# Side-chain substitutions in a minibinder for a DUF2528 family protein

The target, a DUF2528 family protein from Flavobacteriaceae: MAIKKYTIEYDNWECVIQFNTEKFTEALLNECLNFFVWQYDKKGDLYAEYAKKLAKQVLHLSMDYNKQGIINNFDEEGYPSLKGKDGVKLVSCDTWTFEDDFFTIINAE

The starting binder, 68 residues long: PPAFLYRRKIARTLEEYIERRARELDATERKALARAGSRRDVARVRRLLAMLKSDLLGGSAPPPRYLQ

The two are predicted to dock like this:
Amino acid sequence: MAIKKYTIEYDNWECVIQFNTEKFTEALLNECLNFFVWQYDKKGDLYAEYAKKLAKQVLHLSMDYNKQGIINNFDEEGYPSLKGKDGVKLVSCDTWTFEDDFFTIINAE
Amino acid sequence: PPAFLYRRKIARTLEEYIERRARELDATERKALARAGSRRDVARVRRLLAMLKSDLLGGSAPPPRYLQ
Repeated sequence: MAIKKYTIEYDNWECVIQFNTEKFTEALLNECLNFFVWQYDKKGDLYAEYAKKLAKQVLHLSMDYNKQGIINNFDEEGYPSLKGKDGVKLVSCDTWTFEDDFFTIINAE
Repeated sequence: PPAFLYRRKIARTLEEYIERRARELDATERKALARAGSRRDVARVRRLLAMLKSDLLGGSAPPPRYLQ
């Protein structure tokens, strides 16, 4: 099974995006990357490059929604479903919270 | 070809696309600022949205190629 999983971090926020490369093939990946005017490393891992692009949109939505809400609102033209239907799945996503933390662990050993 | 590459609900021009995405980011910022509980949280919201807005054409909300 050709599963590729990526953890993307930004400013103590992270999400995990998974590709089933049998469904989200290299051909489809290139179509998706070329649908938009994006700058990315064309000589790098293209799945990783695309995962970073998806993660930026996920980060935007995570300010208002939990994971299911993000999936439901991930409906822009040119983006695949994040439910796995197209071979792309949002596995996990941090909540972007603005609440103060009431408890802090200062030292744990 | 996958159906998501044929949805045309965004915009007719690059300018219209950019304005729509900017309005979406502004709306997100207003909602987040309304929930921010401290000046530190406000600064964090503004920093994040400044990053997303500055990267509008380059990453966070790139235009479809057909609008060029």

The binder's two helices lie across a target helix bearing K56, H60, M63 and D64, and the second also reaches target Y10, D11, W96 and F98. The binder's N-terminal loop follows target residues D75 to P80, while its C-terminal loop runs beside target N34 to W38.

All structures and binding outcomes here are computational estimates, and none has been measured. Each trial modifies the best design so far and is compared with it. Residues belong to the binder unless marked as the target's.

## Helix 1 and the terminal loops

Trial 1. What does K31->R do in helix 1?

Result: The design comes out ahead in the prediction, and R31 is kept. Lysine only grazes target D64, whereas arginine forms a salt bridge with it. Both are positive, so arginine's longer reach and broader charged group probably make the difference.

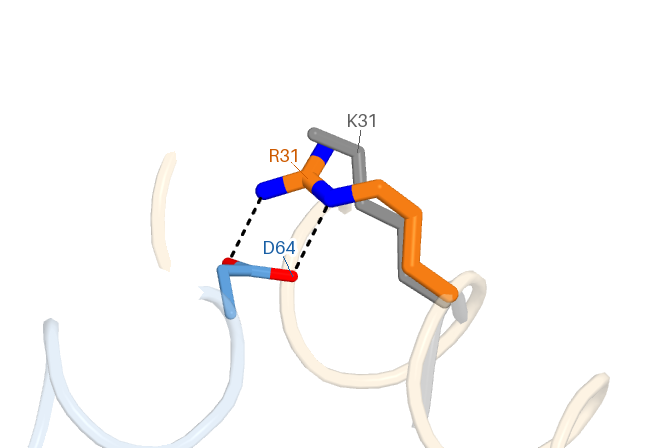
K31->R beside target D64, with the old side chain gray, the new one orange and the target blue. The close-ups each come from a single predicted structure, whose polar contacts are dashed; some don't hold up in repeat predictions, and the text doesn't count them.

Trial 2. How does P62->V fare in the C-terminal loop?

Result: The modelled interaction gets weaker, so proline stays. P62 rests against target V37 and W38, while valine only brushes target F36 and V37. Contacts also shift elsewhere, and P63 loses its backbone hydrogen bond to target V37. The rigid proline may help position this version of the loop.

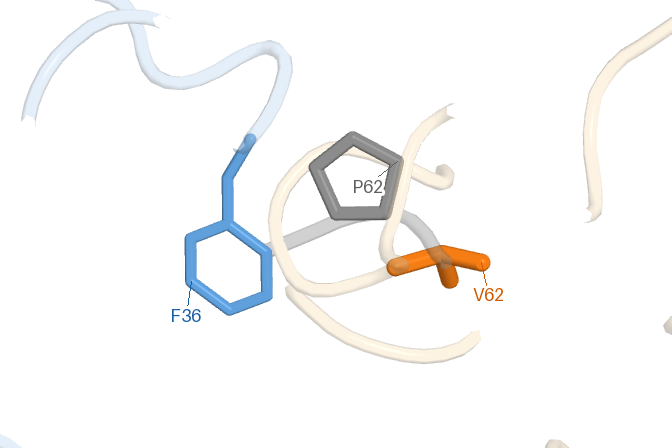
P62->V near target F36, with the old binder laid onto the new pose.

Trial 3. What follows from P2->I + S38->R, both in loops?

Result: The pair falls far behind in the prediction and is dropped. Beforehand, P2 sits against target L28 and S38 against target D101. The variant cannot be placed reliably on the target, so there are no new contacts to show which substitution is responsible.

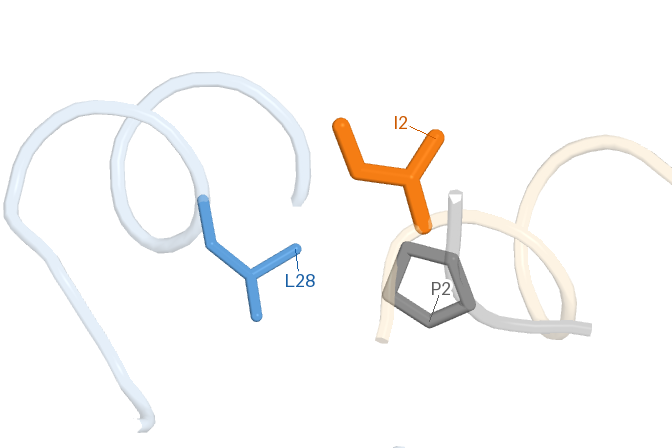
P2->I near target L28.

Trial 4. What is the effect of T28->I in helix 1?

Result: The modelled interaction gets much weaker, and T28 stays. Threonine hydrogen-bonds to target H60 and nestles against target H60 and M63. Isoleucine is larger and lacks the hydroxyl, either of which could matter, but the variant's position is too uncertain to tell.

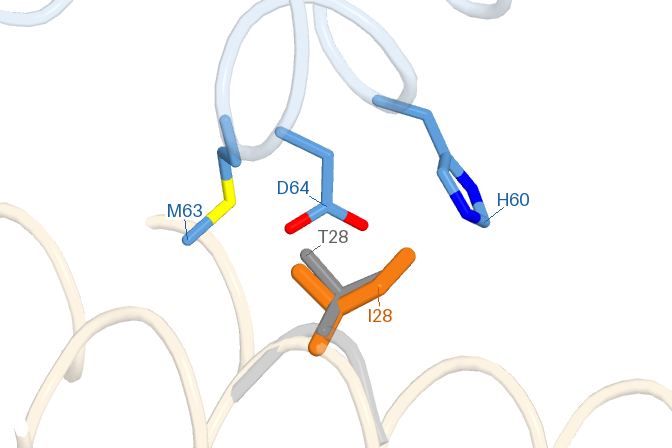
T28->I among target H60, M63 and D64.

Trial 5. What happens with D55->K + Y66->H, in helix 2 and the C-terminal loop?

Result: This variant comes out far behind in the prediction and is set aside. D55 forms a salt bridge with target K56, and Y66 lies against target F35 while hydrogen-bonding to target E77. Lysine could repel target K56, and histidine may not reach as far as tyrosine. With no dependable model of the new complex, neither explanation can be singled out.

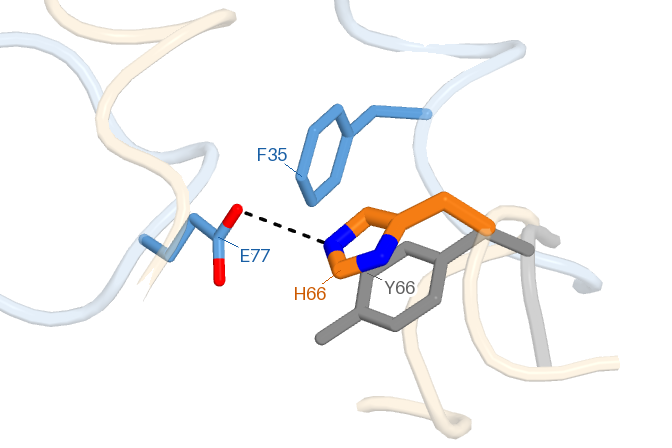
Y66->H beside target F35 and E77.

Trial 6. How does helix 1 respond to R21->F?

Result: Predicted binding is much weaker, so R21 remains. Arginine hydrogen-bonds to target Q57 and pairs with the negative charge of target E76. A phenyl ring can do neither, which plausibly explains the loss, although no trustworthy arrangement emerges for the variant.

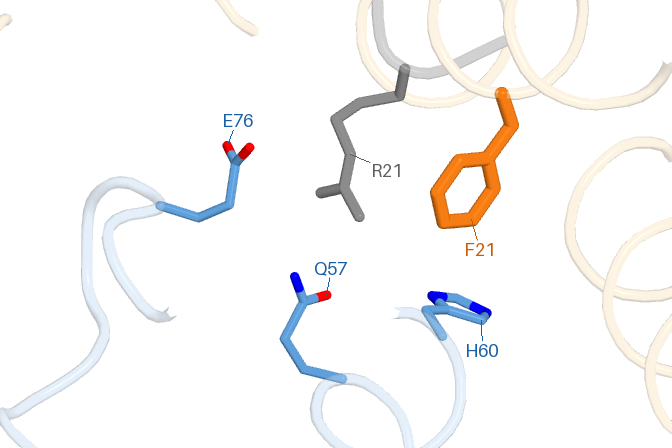
R21->F with target Q57, H60 and E76.

## The C-terminal loop and helix 2

Trial 7. What does P64->K do in the C-terminal loop?

Result: The modelled interaction gets stronger, and K64 is carried forward. Proline touches target F35 and F36. Lysine keeps these contacts, extends them to target N34 and V37, and hydrogen-bonds to the backbone of target N34. Its own backbone also bonds with that of target F35, plausibly because lysine has the amide hydrogen that proline lacks. Nearby, the backbone bond to target V37 passes from P63 to P62, which leaves target W38.

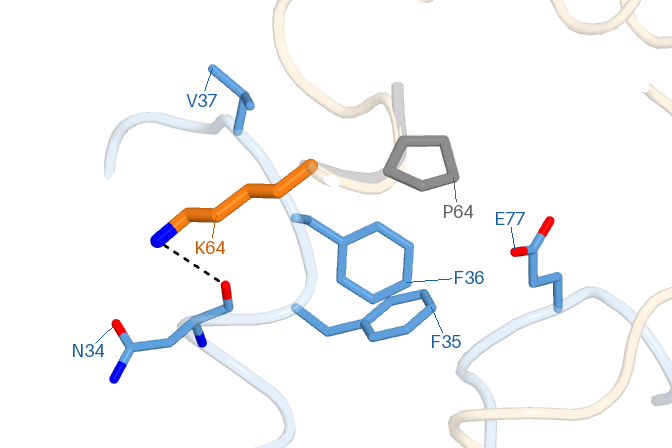
P64->K with target N34, F35, F36, V37 and E77.

Trial 8. What comes of R44->L + K64->F, in helix 2 and the C-terminal loop?

Result: The pair comes out behind in the prediction and is not kept. L44 touches target W96 and F98 but gives up arginine's salt bridge and hydrogen bond to target D11. F64 retains the backbone bond to target F35 and contact with target V37, but loses target N34 and F36. Both substitutions remove polar contacts, so either could contribute.

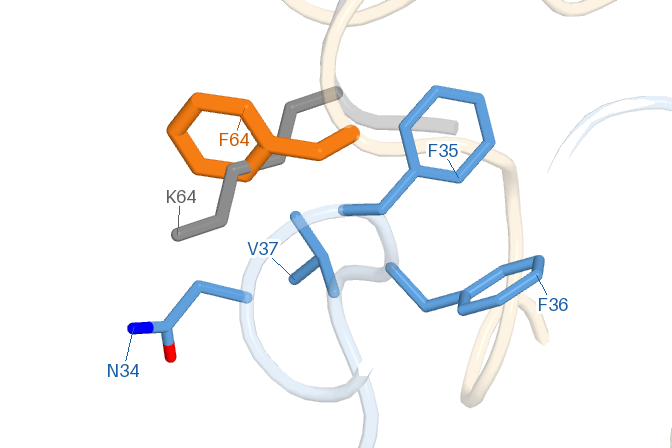
K64->F alongside target N34, F35, F36 and V37.

Trial 9. How does R7->E + R44->E fare, reversing charges in the N-terminal loop and helix 2?

Result: The modelled interaction weakens, and both arginines stay. R7 touches target D75 and hydrogen-bonds to the backbone of target Y79, whereas E7 finds no lasting partner. E44 touches target F98 but puts a negative charge beside target D11, formerly a salt-bridge partner. These acidic surroundings seem to suit arginine better, though the two effects are not separated.

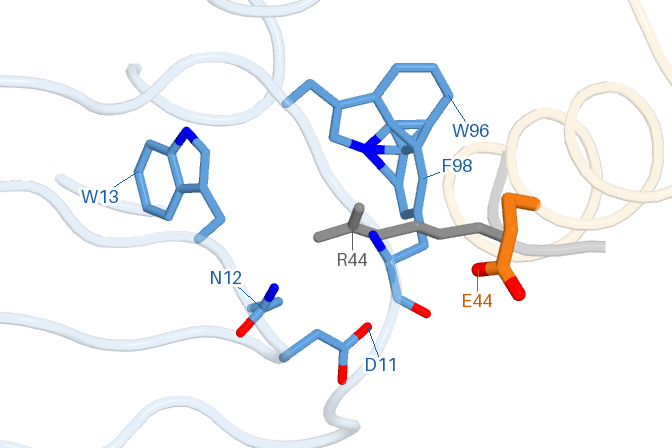
R44->E with target D11, N12, W13, W96 and F98.

Trial 10. What does P62->V do with K64 present?

Result: The prediction is about level, and P62 stays. Either residue makes a backbone hydrogen bond to target V37. Proline has already lost its contact with target W38, which may explain why replacing it costs less than in trial 2.

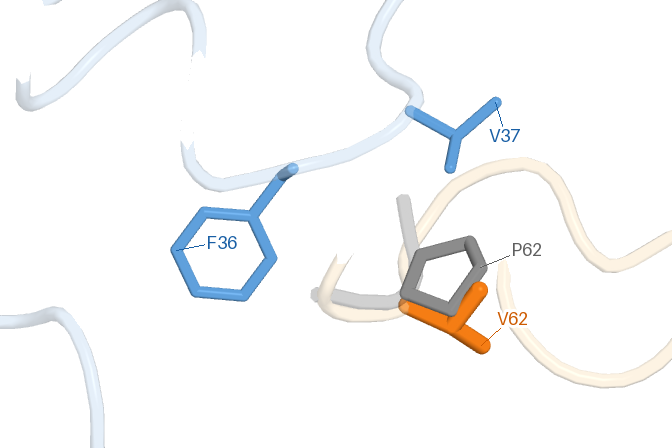
P62->V beside target F36 and V37.

Trial 11. What about L48->A + P62->V, which adds a helix 2 substitution?

Result: The pair comes out ahead in the prediction, and both are kept. A48 retains leucine's contact with target W96 but loses target Y10. V62 keeps the backbone bond to target V37 and also leans against that residue, while M51 gains contact with target K56. Since valine alone makes little difference, the gain probably involves alanine, alone or in combination. The contacts do not clearly explain why a smaller residue helps.

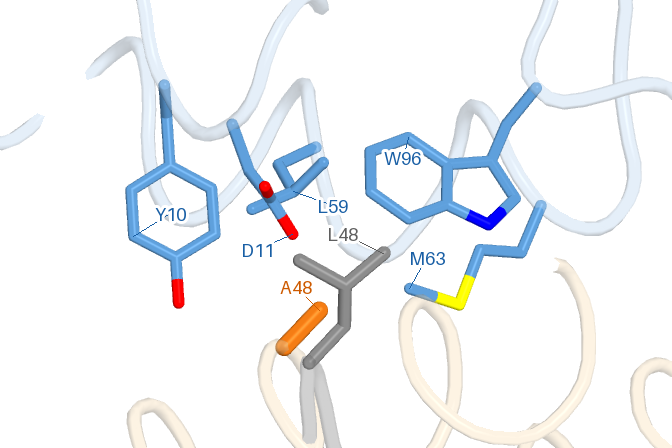
L48->A among target Y10, D11, L59, M63 and W96.

Trial 12. What is the effect of A43->E in helix 2?

Result: Predicted binding is essentially unchanged, and A43 stays. Neither residue makes persistent contact with the target, which fits a position outside the interface.

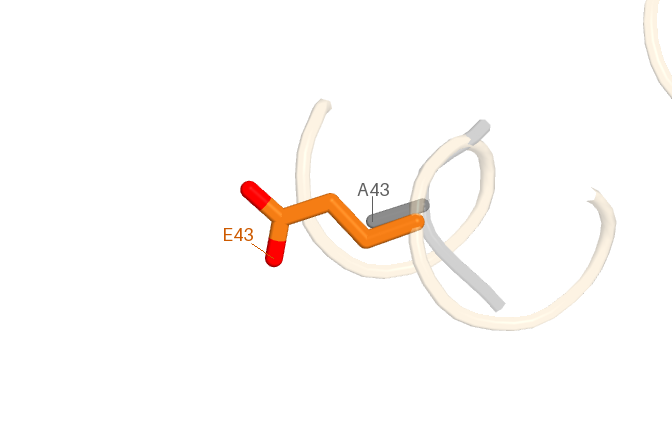
A43->E, with no target residue close enough to be drawn.

## Around target H60 and the acidic loop

Trial 13. What follows from T28->N + L52->Y, one in each helix?

Result: The modelled interaction gets far weaker, and the pair is dropped. Asparagine loses threonine's hydrogen bond to target H60 and its contact with target M63, merely skimming target H60 and D64. Tyrosine touches target K56 and H60, as leucine does. Together with trial 4, this points toward position 28, although tyrosine's bulk may also contribute.

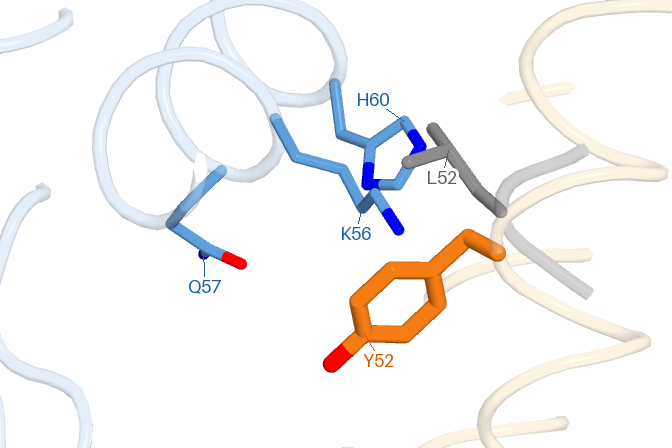
L52->Y beside target K56, Q57 and H60.

Trial 14. How does L25->G fare in helix 1?

Result: It lands far behind in the prediction, so L25 remains. Leucine presses against target H60, which glycine hardly reaches. T28 also trades its hydrogen bond to target H60 for one to target D64. Lost packing is a likely cause, and glycine may also loosen the helix.

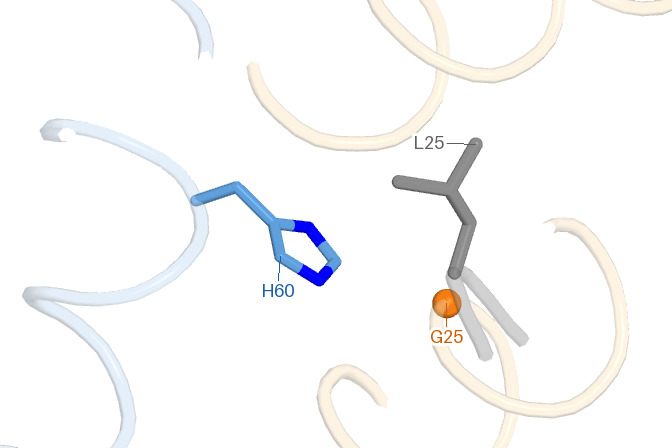
L25->G next to target H60.

Trial 15. What happens with R21->S + V62->R, in helix 1 and the C-terminal loop?

Result: The modelled interaction gets weaker, and neither is kept. Serine loses arginine's contacts with target Q57 and E76, and the salt bridge from R20 to target E76 disappears too. R62 preserves valine's contacts with target V37. Position 21 is the likelier cause, but the loop also loses a backbone bond between S60 and target W38.

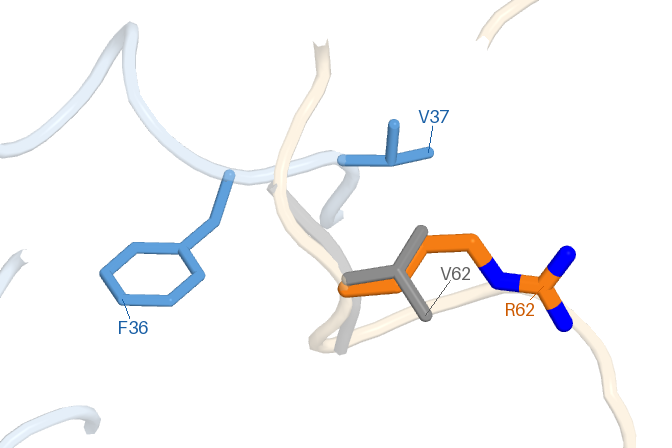
V62->R beside target F36 and V37.

Trial 16. What does R8->G + R12->K do in the N-terminal loop?

Result: The design comes out ahead in the prediction, and both are kept. Neither arginine has a stable target partner, nor does K12, but G8 forms a backbone hydrogen bond with target D75. The backbone bond to target G78 moves from F4 to L5, and Y6 meets target F35. Glycine's flexibility may let the loop settle against the target, though no variant isolates it.

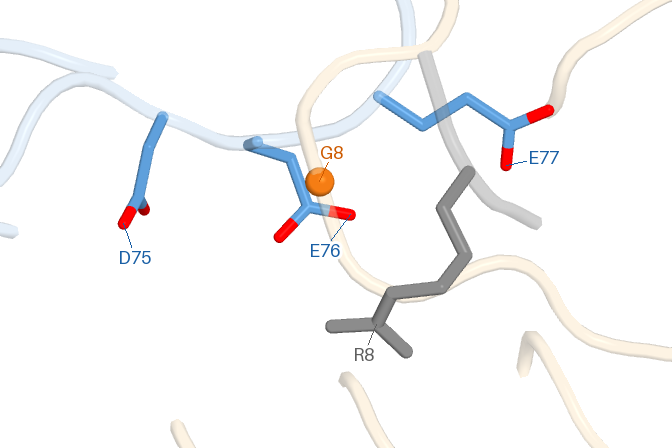
R8->G near target D75, E76 and E77, with the old binder laid onto the new pose.

## The whole interface

The best design overall carries R8->G + R12->K + K31->R + L48->A + P62->V + P64->K. It comes out far ahead of the start in the prediction, and its interface is modelled with confidence.

Its sequence: PPAFLYRGKIAKTLEEYIERRARELDATERRALARAGSRRDVARVRRALAMLKSDLLGGSAVPKRYLQ

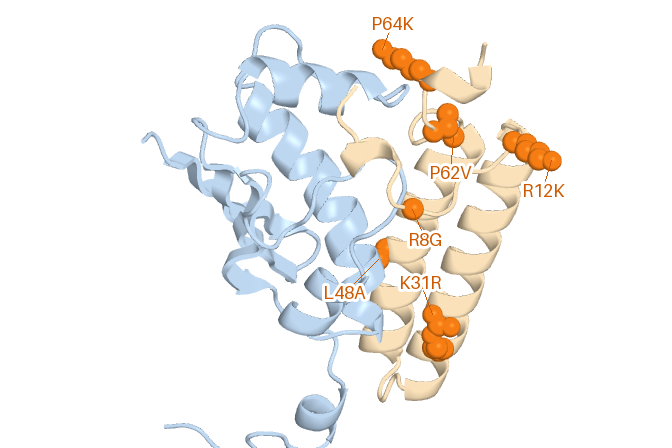
The final complex, with the target pale blue, the binder pale orange and side chains that differ from the start as orange spheres.

Around target H60 and M63, the predictions favor leucine at 25 and a small, hydrogen-bonding threonine at 28, with L52 packing alongside. Near the target's acidic residues they favor arginine: R21 for target E76, R31 for target D64 and, less certainly, R44 near target D11. The best design also keeps D55 opposite target K56 and Y66 against target E77.

In the loops, the predictions favor residues that allow backbone pairing, such as lysine at 64 and probably glycine at 8. Alanine suffices at 48 alongside V62, while the preference at 62 depends on the rest of the design.

The predictions argue against removing the side chain at 25, enlarging T28, or replacing the charged residues that contact the target with hydrophobic or oppositely charged ones.